Client: The target is a tail assembly chaperone from Streptomyces, or possibly one domain of it. Its sequence is: MATVVSTADYTQKIAEDIPARIGSVSMTARCPKDVVWNELAKRHEAGDTSGSESMLMYLSAAIFGTDNGEKIRAMLDDPDNREVTYTSLGGVIGYLVEKWGPEAQAHFEALQAGTGNRQARRLAAKKTTAKKTAAKQVPRKRAAASRR

The starting design is an 80-residue minibinder: QSKKEELRKELKKEKKRFLRAFEKLIIAFVELFKFRQRRRDGGEEDEEEEKRLMKKFKKYKKDFKKASRKLEKAELKYFQ

Backbone model:
Amino acid sequence: MATVVSTADYTQKIAEDIPARIGSVSMTARCPKDVVWNELAKRHEAGDTSGSESMLMYLSAAIFGTDNGEKIRAMLDDPDNREVTYTSLGGVIGYLVEKWGPEAQAHFEALQAGTGNRQARRLAAKKTTAKKTAAKQVPRKRAAASRR
Amino acid sequence: QSKKEELRKELKKEKKRFLRAFEKLIIAFVELFKFRQRRRDGGEEDEEEEKRLMKKFKKYKKDFKKASRKLEKAELKYFQ
Repeated sequence: MATVVSTADYTQKIAEDIPARIGSVSMTARCPKDVVWNELAKRHEAGDTSGSESMLMYLSAAIFGTDNGEKIRAMLDDPDNREVTYTSLGGVIGYLVEKWGPEAQAHFEALQAGTGNRQARRLAAKKTTAKKTAAKQVPRKRAAASRR
Repeated sequence: QSKKEELRKELKKEKKRFLRAFEKLIIAFVELFKFRQRRRDGGEEDEEEEKRLMKKFKKYKKDFKKASRKLEKAELKYFQ
């Protein structure tokens, strides 16, 4: 059986996909990658305030996919679609951000707990050794230079 | 009518407030997310900074919920 090495085999989800419905359209909400969040931060830092609605639309496309983002825009612009409004769309996206926040937090805390515990134990061992050594030394201006 | 015009003005104002609150919430989330990602990758460890970022995110989440409710009320009044 042929085996192909794929980035898919090494991809970890930050948070679970969430089924959603925007108006009459069923969609899958996916937690955006860092590049999306980085782009939003860039736009914010650049003072692109003409993009306040643009930020909502950009994030909608990033969460639901470009095609669905276009459908969402069409529903917002449709005067006969009373369900899909800034409020209802913002409510859904706000819910997603709130839900993904704890899941992403739990994911990173689990990784940090493993890494942090190992790292904290290493640092604590280094600190104890350094304190013990420094406590026995006569004070010098450059005694700390020999740490490793 | 004059009342409908006043309701339209209120709705427009609350939409702007909602969008601003939404933007702040998203940026606070981004800051917290990126901070935690750097910790995962062996970067900075700063428990006080994480607490600050989390507090900011929670505050803006409350502000967003308030803005959403105000906008919803303004929409209900206008479309009644």

Where does it sit?

Consultant: Its two helices lie against a mostly helical site that includes the target's Trp37, His44, Met55, Leu56, Tyr86 and Val97. All structures and binding effects here come from prediction, not experiment. Each mutant is compared with the parent, the best design so far.

Client: What about F29Q with S68P? Binder Phe29 touches the target's Trp37, Val97 and Gly101, while Ser68 only grazes target Thr87.

Consultant: Predicted binding is reduced. Gln29 loses Gly101, Pro68 meets Thr87, and the binder shifts. A polar amide may suit this hydrophobic patch poorly, and proline can disturb a helix, so either could be responsible.

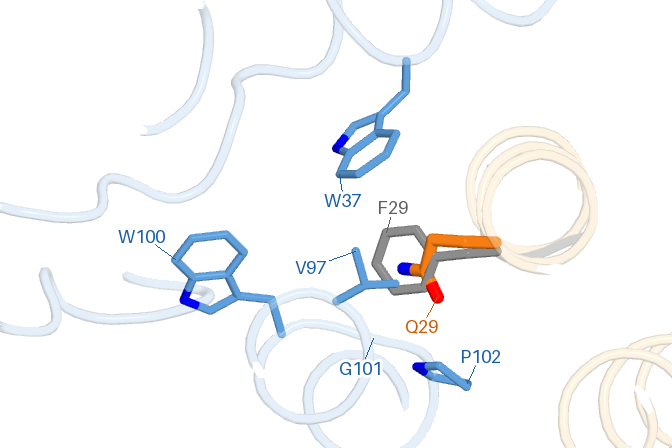
F29Q near the target's Trp37, Val97 and Gly101, with the old side chain gray, the new one orange and target residues blue. Only one of the repeated predictions is pictured each time, with dashes for its possible hydrogen bonds; a bond that most other predictions lack is treated as absent in the text.

Client: And F79M? Phe79, at the end of the binder's second helix, has no lasting contact with the target.

Consultant: Predicted binding is essentially unchanged. Methionine makes no lasting contact either, which probably explains it. The parent stays.

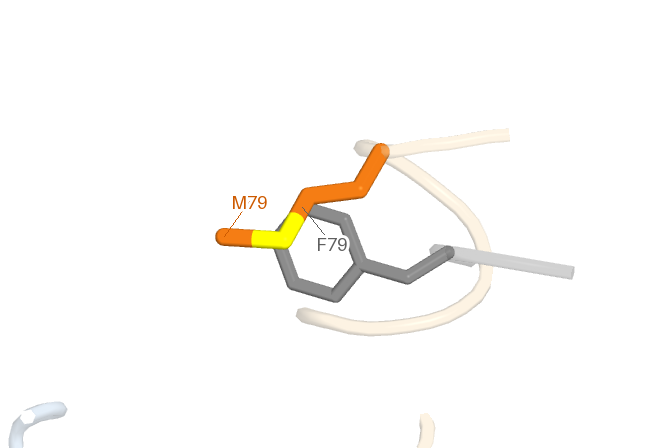
F79M, with no target residue near enough to draw.

Client: In the first helix, Phe18 rests against the target's Tyr86 and Gly90. What does F18S do?

Consultant: The mutant scores below the parent. Serine only brushes target Thr87, the pose moves, and binder Lys15 also loses Tyr86. A small polar side chain probably leaves bare the surface the ring covered.

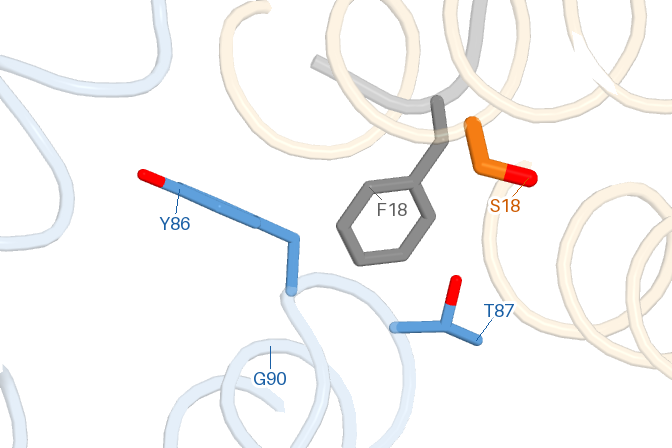
F18S with the target's Tyr86, Thr87 and Gly90.

Client: How about L19F with L25F? Leu19 touches the target's Ser52 and Glu53, and Leu25 has no regular partner.

Consultant: Predicted binding is greatly improved, and this becomes the parent. Phe19 adds the target's Leu56 and Tyr86, while Phe25 reaches Gly94, where the lack of a side chain leaves room for a ring. The extra buried surface is the likely reason, though the pair doesn't reveal each mutation's share.

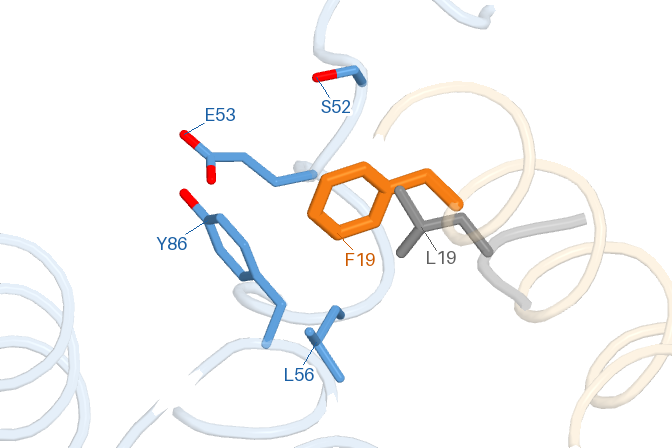
L19F among the target's Ser52, Glu53, Leu56 and Tyr86.

Client: What of I26K with I27L? Ile26 contacts target Leu59, and Ile27 contacts target Leu40 and His44.

Consultant: By the model, it is far less likely to bind. No reliable placement emerges, so there are no new contacts to read. Burying lysine's charge among hydrophobic residues is a plausible cause, but Leu27 may contribute.

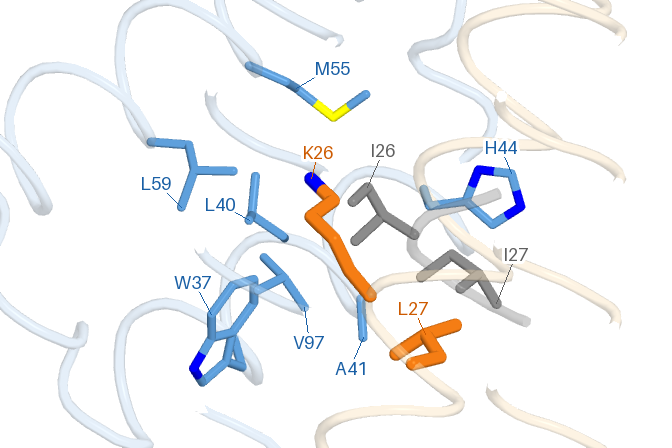
I26K and I27L with the target's Leu40, His44, Met55 and Leu59.

Client: Phe19 now spans the target's Ser52, Glu53, Leu56 and Tyr86. What happens with F19V?

Consultant: It scores below the parent. Valine keeps only Ser52 and seems too short to bridge across to Tyr86.

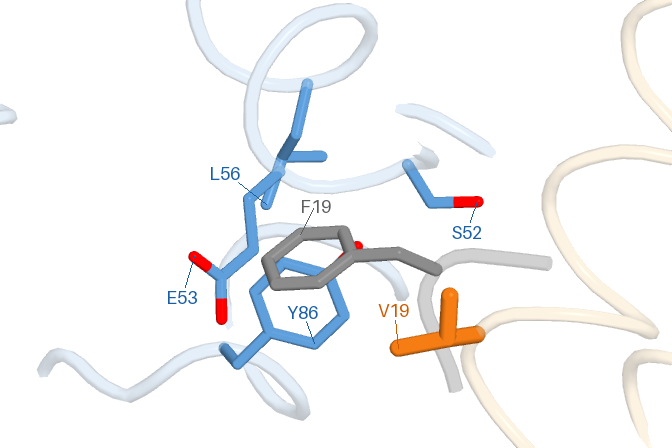
F19V beside the target's Ser52, Glu53, Leu56 and Tyr86.

Client: And F19M, replacing the same ring and its four contacts?

Consultant: Predicted binding is reduced. Methionine touches the target's Ser52 and Leu56 and makes a backbone hydrogen bond with Ser52, but the pose shifts. Like valine, it misses Glu53 and Tyr86, which may be the contacts that count.

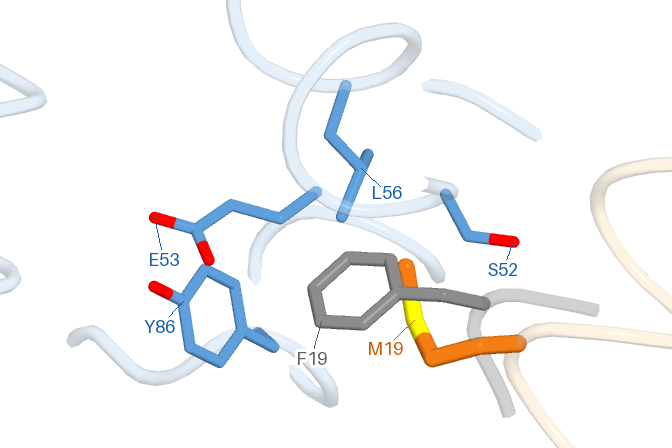
F19M beside the target's Ser52, Glu53, Leu56 and Tyr86.

Client: Binder Arg40 leans on target Phe108. How does R40D fare?

Consultant: It scores level with the parent, which we keep. Aspartate gives up Phe108 and sits near the like charge of target Glu109, and the binder moves. That this costs so little suggests a forgiving edge of the interface.

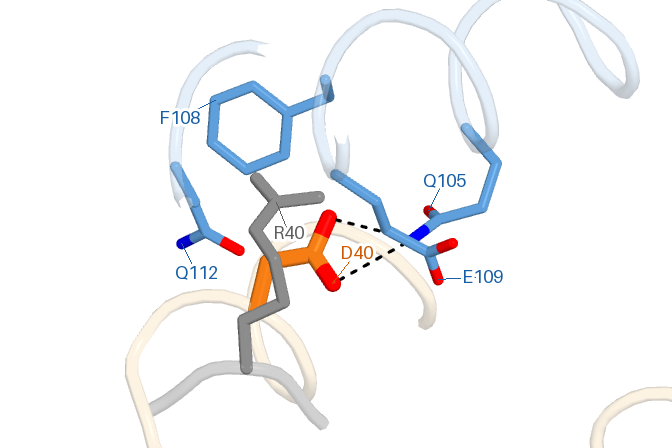
R40D near the target's Phe108 and Glu109, with the old binder laid onto the new pose.

Client: What about F22V? Phe22 nestles among the target's Met55, Leu56 and Ile93.

Consultant: Predicted binding is sharply reduced. Valine loses all three and touches target Gly90 instead. The binder shifts, and its Glu23 no longer hydrogen bonds to target His44. The ring probably anchors the helix by filling a hydrophobic pocket.

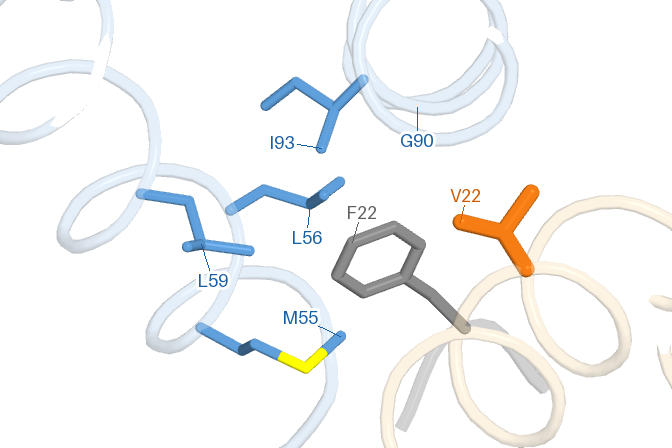
F22V with the target's Met55, Leu56, Gly90 and Ile93.

Client: On the second helix, Phe64 covers target Gly90 and Glu72 skims target Thr87. What do F64S and E72R do together?

Consultant: That mutant scores far below the parent. Ser64 has no steady partner, Arg72 still only skims Thr87, and binder Phe18 loses target Tyr86. Removing the ring is the likelier cause, although neither mutation is isolated.

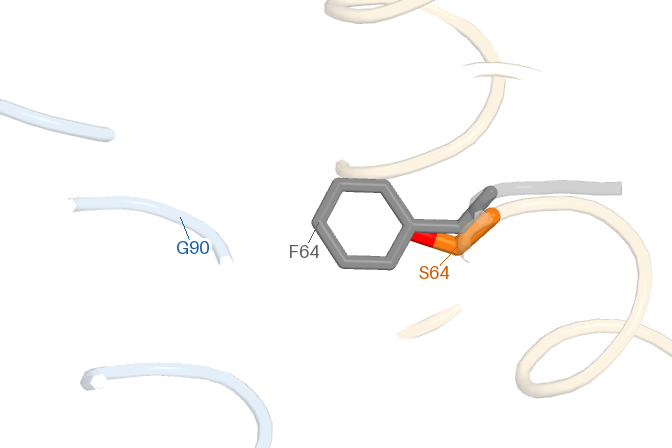
F64S opposite the target's Gly90.

Client: And F19L with K61R? Phe19 has its four neighbors, including target Leu56, and Lys61 forms a salt bridge with target Glu98.

Consultant: Predicted binding is about unchanged, so the parent stays. Arg61 preserves the bridge, and Leu19 drops Leu56 but holds the target's Ser52, Glu53 and Tyr86. Leucine may therefore be enough here, hinting that Phe25 supplies much of the earlier gain, unless Arg61 masks a loss.

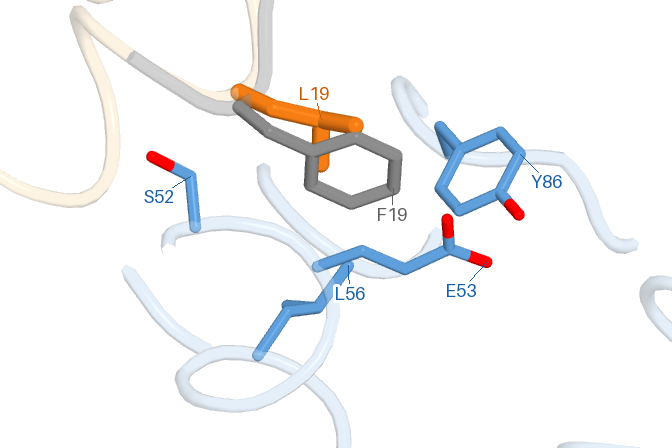
F19L among the target's Ser52, Glu53, Leu56 and Tyr86.

Client: What about F18W with F22K? Phe18 touches the target's Tyr86 and Thr87, and Phe22 its Met55, Leu56 and Ile93.

Consultant: The model makes this mutant much less likely to bind and cannot place it with confidence. Lysine would bring a charge into a hydrophobic pocket, a likely problem, but this pair can't tell us what tryptophan does.

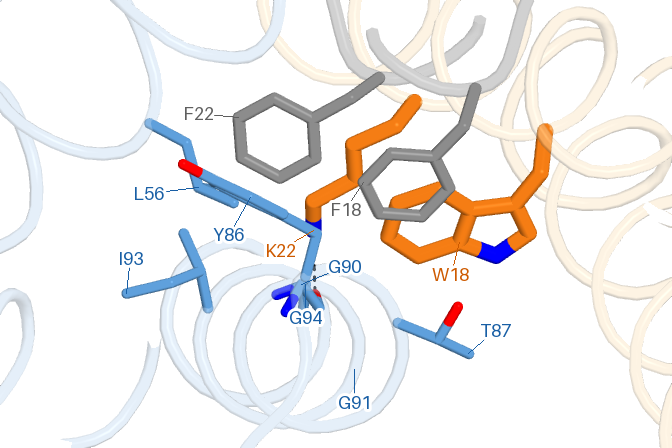
F22K and F18W near the target's Leu56, Tyr86, Gly90 and Ile93.

Client: Binder Glu72 has just that faint contact with target Thr87. What does E72P do?

Consultant: It scores about the same, and isn't kept. Proline settles against Thr87 and the pose shifts. Any helix distortion may matter little this near the chain's end.

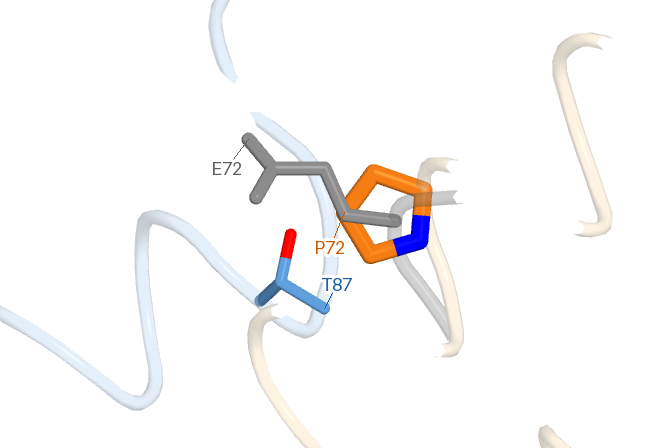
E72P next to the target's Thr87.

Client: And I26F, where the isoleucine touches target Leu59?

Consultant: Predicted binding is greatly reduced, with no dependable pose. Phenylalanine is hydrophobic too, so the trouble is probably a ring too bulky for the space.

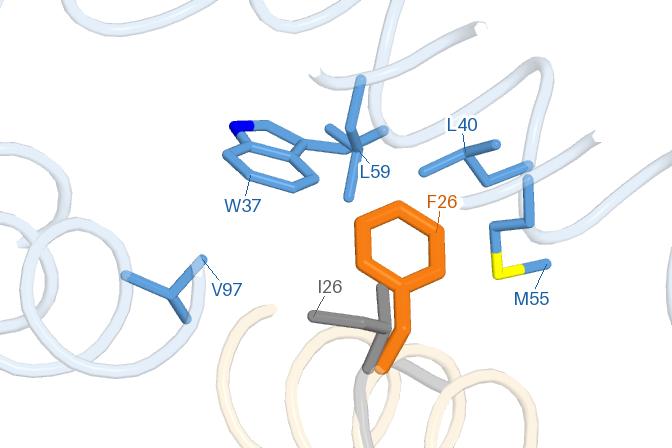
I26F laid onto the earlier design's pose, near the target's Trp37, Leu40, Met55 and Leu59.

Client: Binder Glu23 hydrogen bonds to target His44 and touches Met55 as well. How does E23W compare?

Consultant: It scores well below the parent. Tryptophan reaches the target's Leu40, Gly51 and Met55 but loses His44. Added hydrophobic contact apparently can't replace that polar pairing.

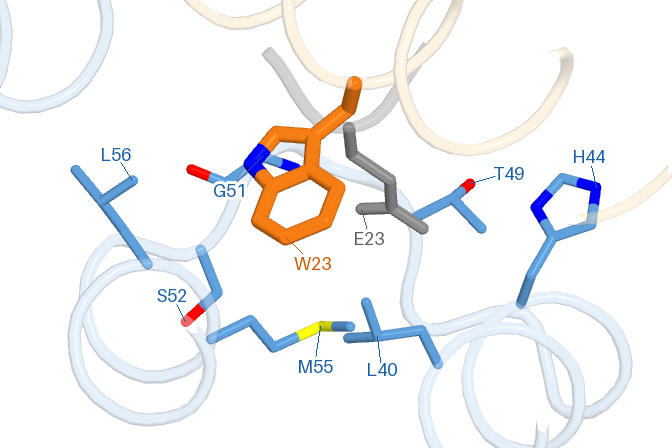
E23W with the target's Leu40, His44, Gly51 and Met55.

Client: What about I26L, again at the isoleucine facing target Leu59?

Consultant: This mutant is far less likely to bind, by the model. Leucine still touches Leu59, so the contacts don't explain it. As the two residues are isomers, the site may need isoleucine's particular shape, branched close to the backbone.

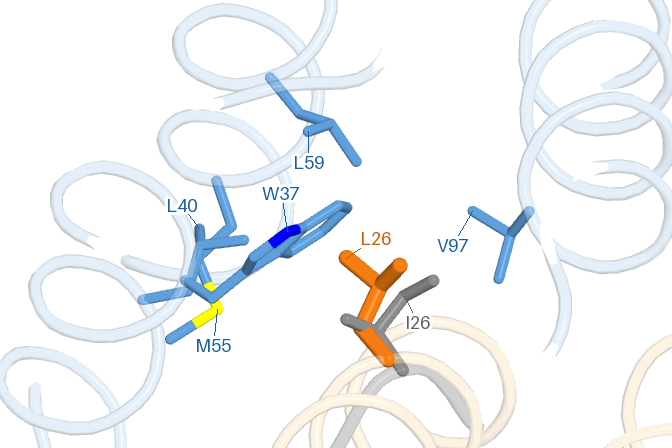
I26L near the target's Leu40, Met55 and Leu59.

Client: And F18W alone, replacing the ring that meets the target's Tyr86 and Thr87?

Consultant: Predicted binding is improved, making this the parent. Trp18 keeps both contacts and adds the target's Leu56 and Gly90, while binder Glu23 gains a hydrogen bond to target Thr49. The broader ring probably covers this surface more fully. It also points to Lys22 as the problem in the earlier pair.

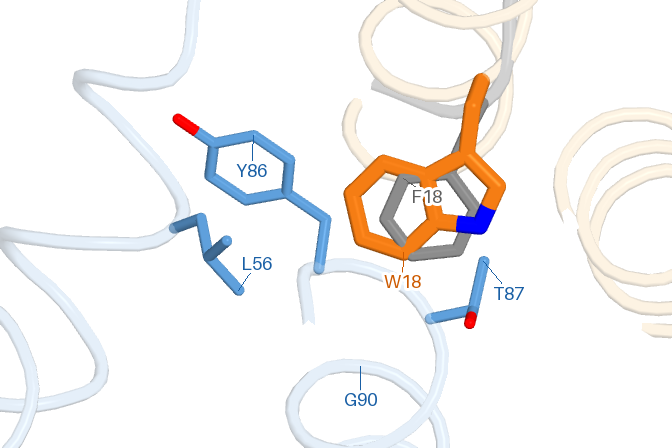
F18W against the target's Leu56, Tyr86, Thr87 and Gly90.

Client: What of F29Y with V30I? Phe29 contacts the target's Trp37, Val97 and Gly101, and Val30 also touches Trp37.

Consultant: The pair scores far below the parent. Tyr29 retains all three partners and Ile30 adds target Leu40, so the contacts offer no explanation. Both residues are larger, and crowding is possible.

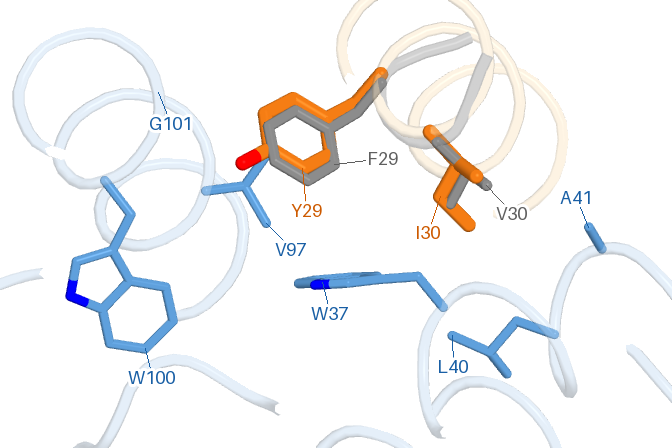
F29Y and V30I near the target's Trp37, Leu40, Val97 and Gly101.

Client: And F29Y by itself, at the ring between those three target residues?

Consultant: Predicted binding is strongly reduced, so tyrosine suffices for a large loss. Its partners remain, but the binder shifts, Phe22 loses target Met55, and Glu23 loses its bond to target Thr49. The hydroxyl may lack room or a hydrogen bond partner.

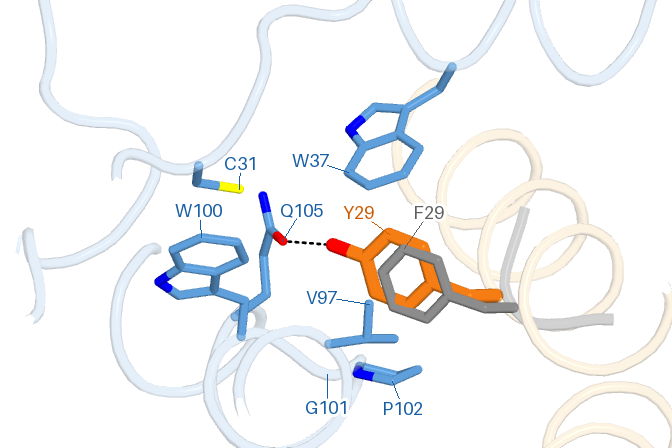
F29Y with the target's Trp37, Val97, Gly101 and Pro102.

Client: Which design is best overall?

Consultant: The one carrying F18W, L19F and L25F. It scores far above the start, with a confidently predicted interface: QSKKEELRKELKKEKKRWFRAFEKFIIAFVELFKFRQRRRDGGEEDEEEEKRLMKKFKKYKKDFKKASRKLEKAELKYFQ

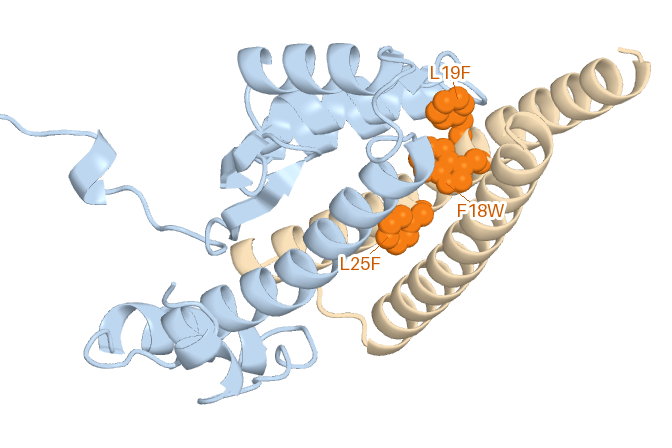
The final complex, with the target pale blue, the binder pale orange and side chains differing from the start as orange spheres.

Client: So what does this target want from a binder?

Consultant: The predictions favor a closely fitted hydrophobic face on the first helix. Position 18 prefers tryptophan over the target's Tyr86 and Gly90, and 22 needs a large nonpolar group such as phenylalanine against its Met55, Leu56 and Ile93. Position 19 suits phenylalanine, or perhaps leucine, reaching target Tyr86. Keep Ile26 against target Leu59 and Phe29 against target Trp37 and Val97, since even close relatives fare badly. Phe25 and Phe64, covering target glycines, probably help, though the evidence comes from paired mutations.

Among polar contacts, the predictions favor Glu23 facing the target's His44 and Thr49, while lysine and arginine at 61 both pair with its Glu98. Binder positions 40, 72 and 79 appear tolerant. Avoid shrinking the rings at 18 and 22, valine or methionine at 19, tryptophan at 23, and charges or hydroxyls in the hydrophobic core.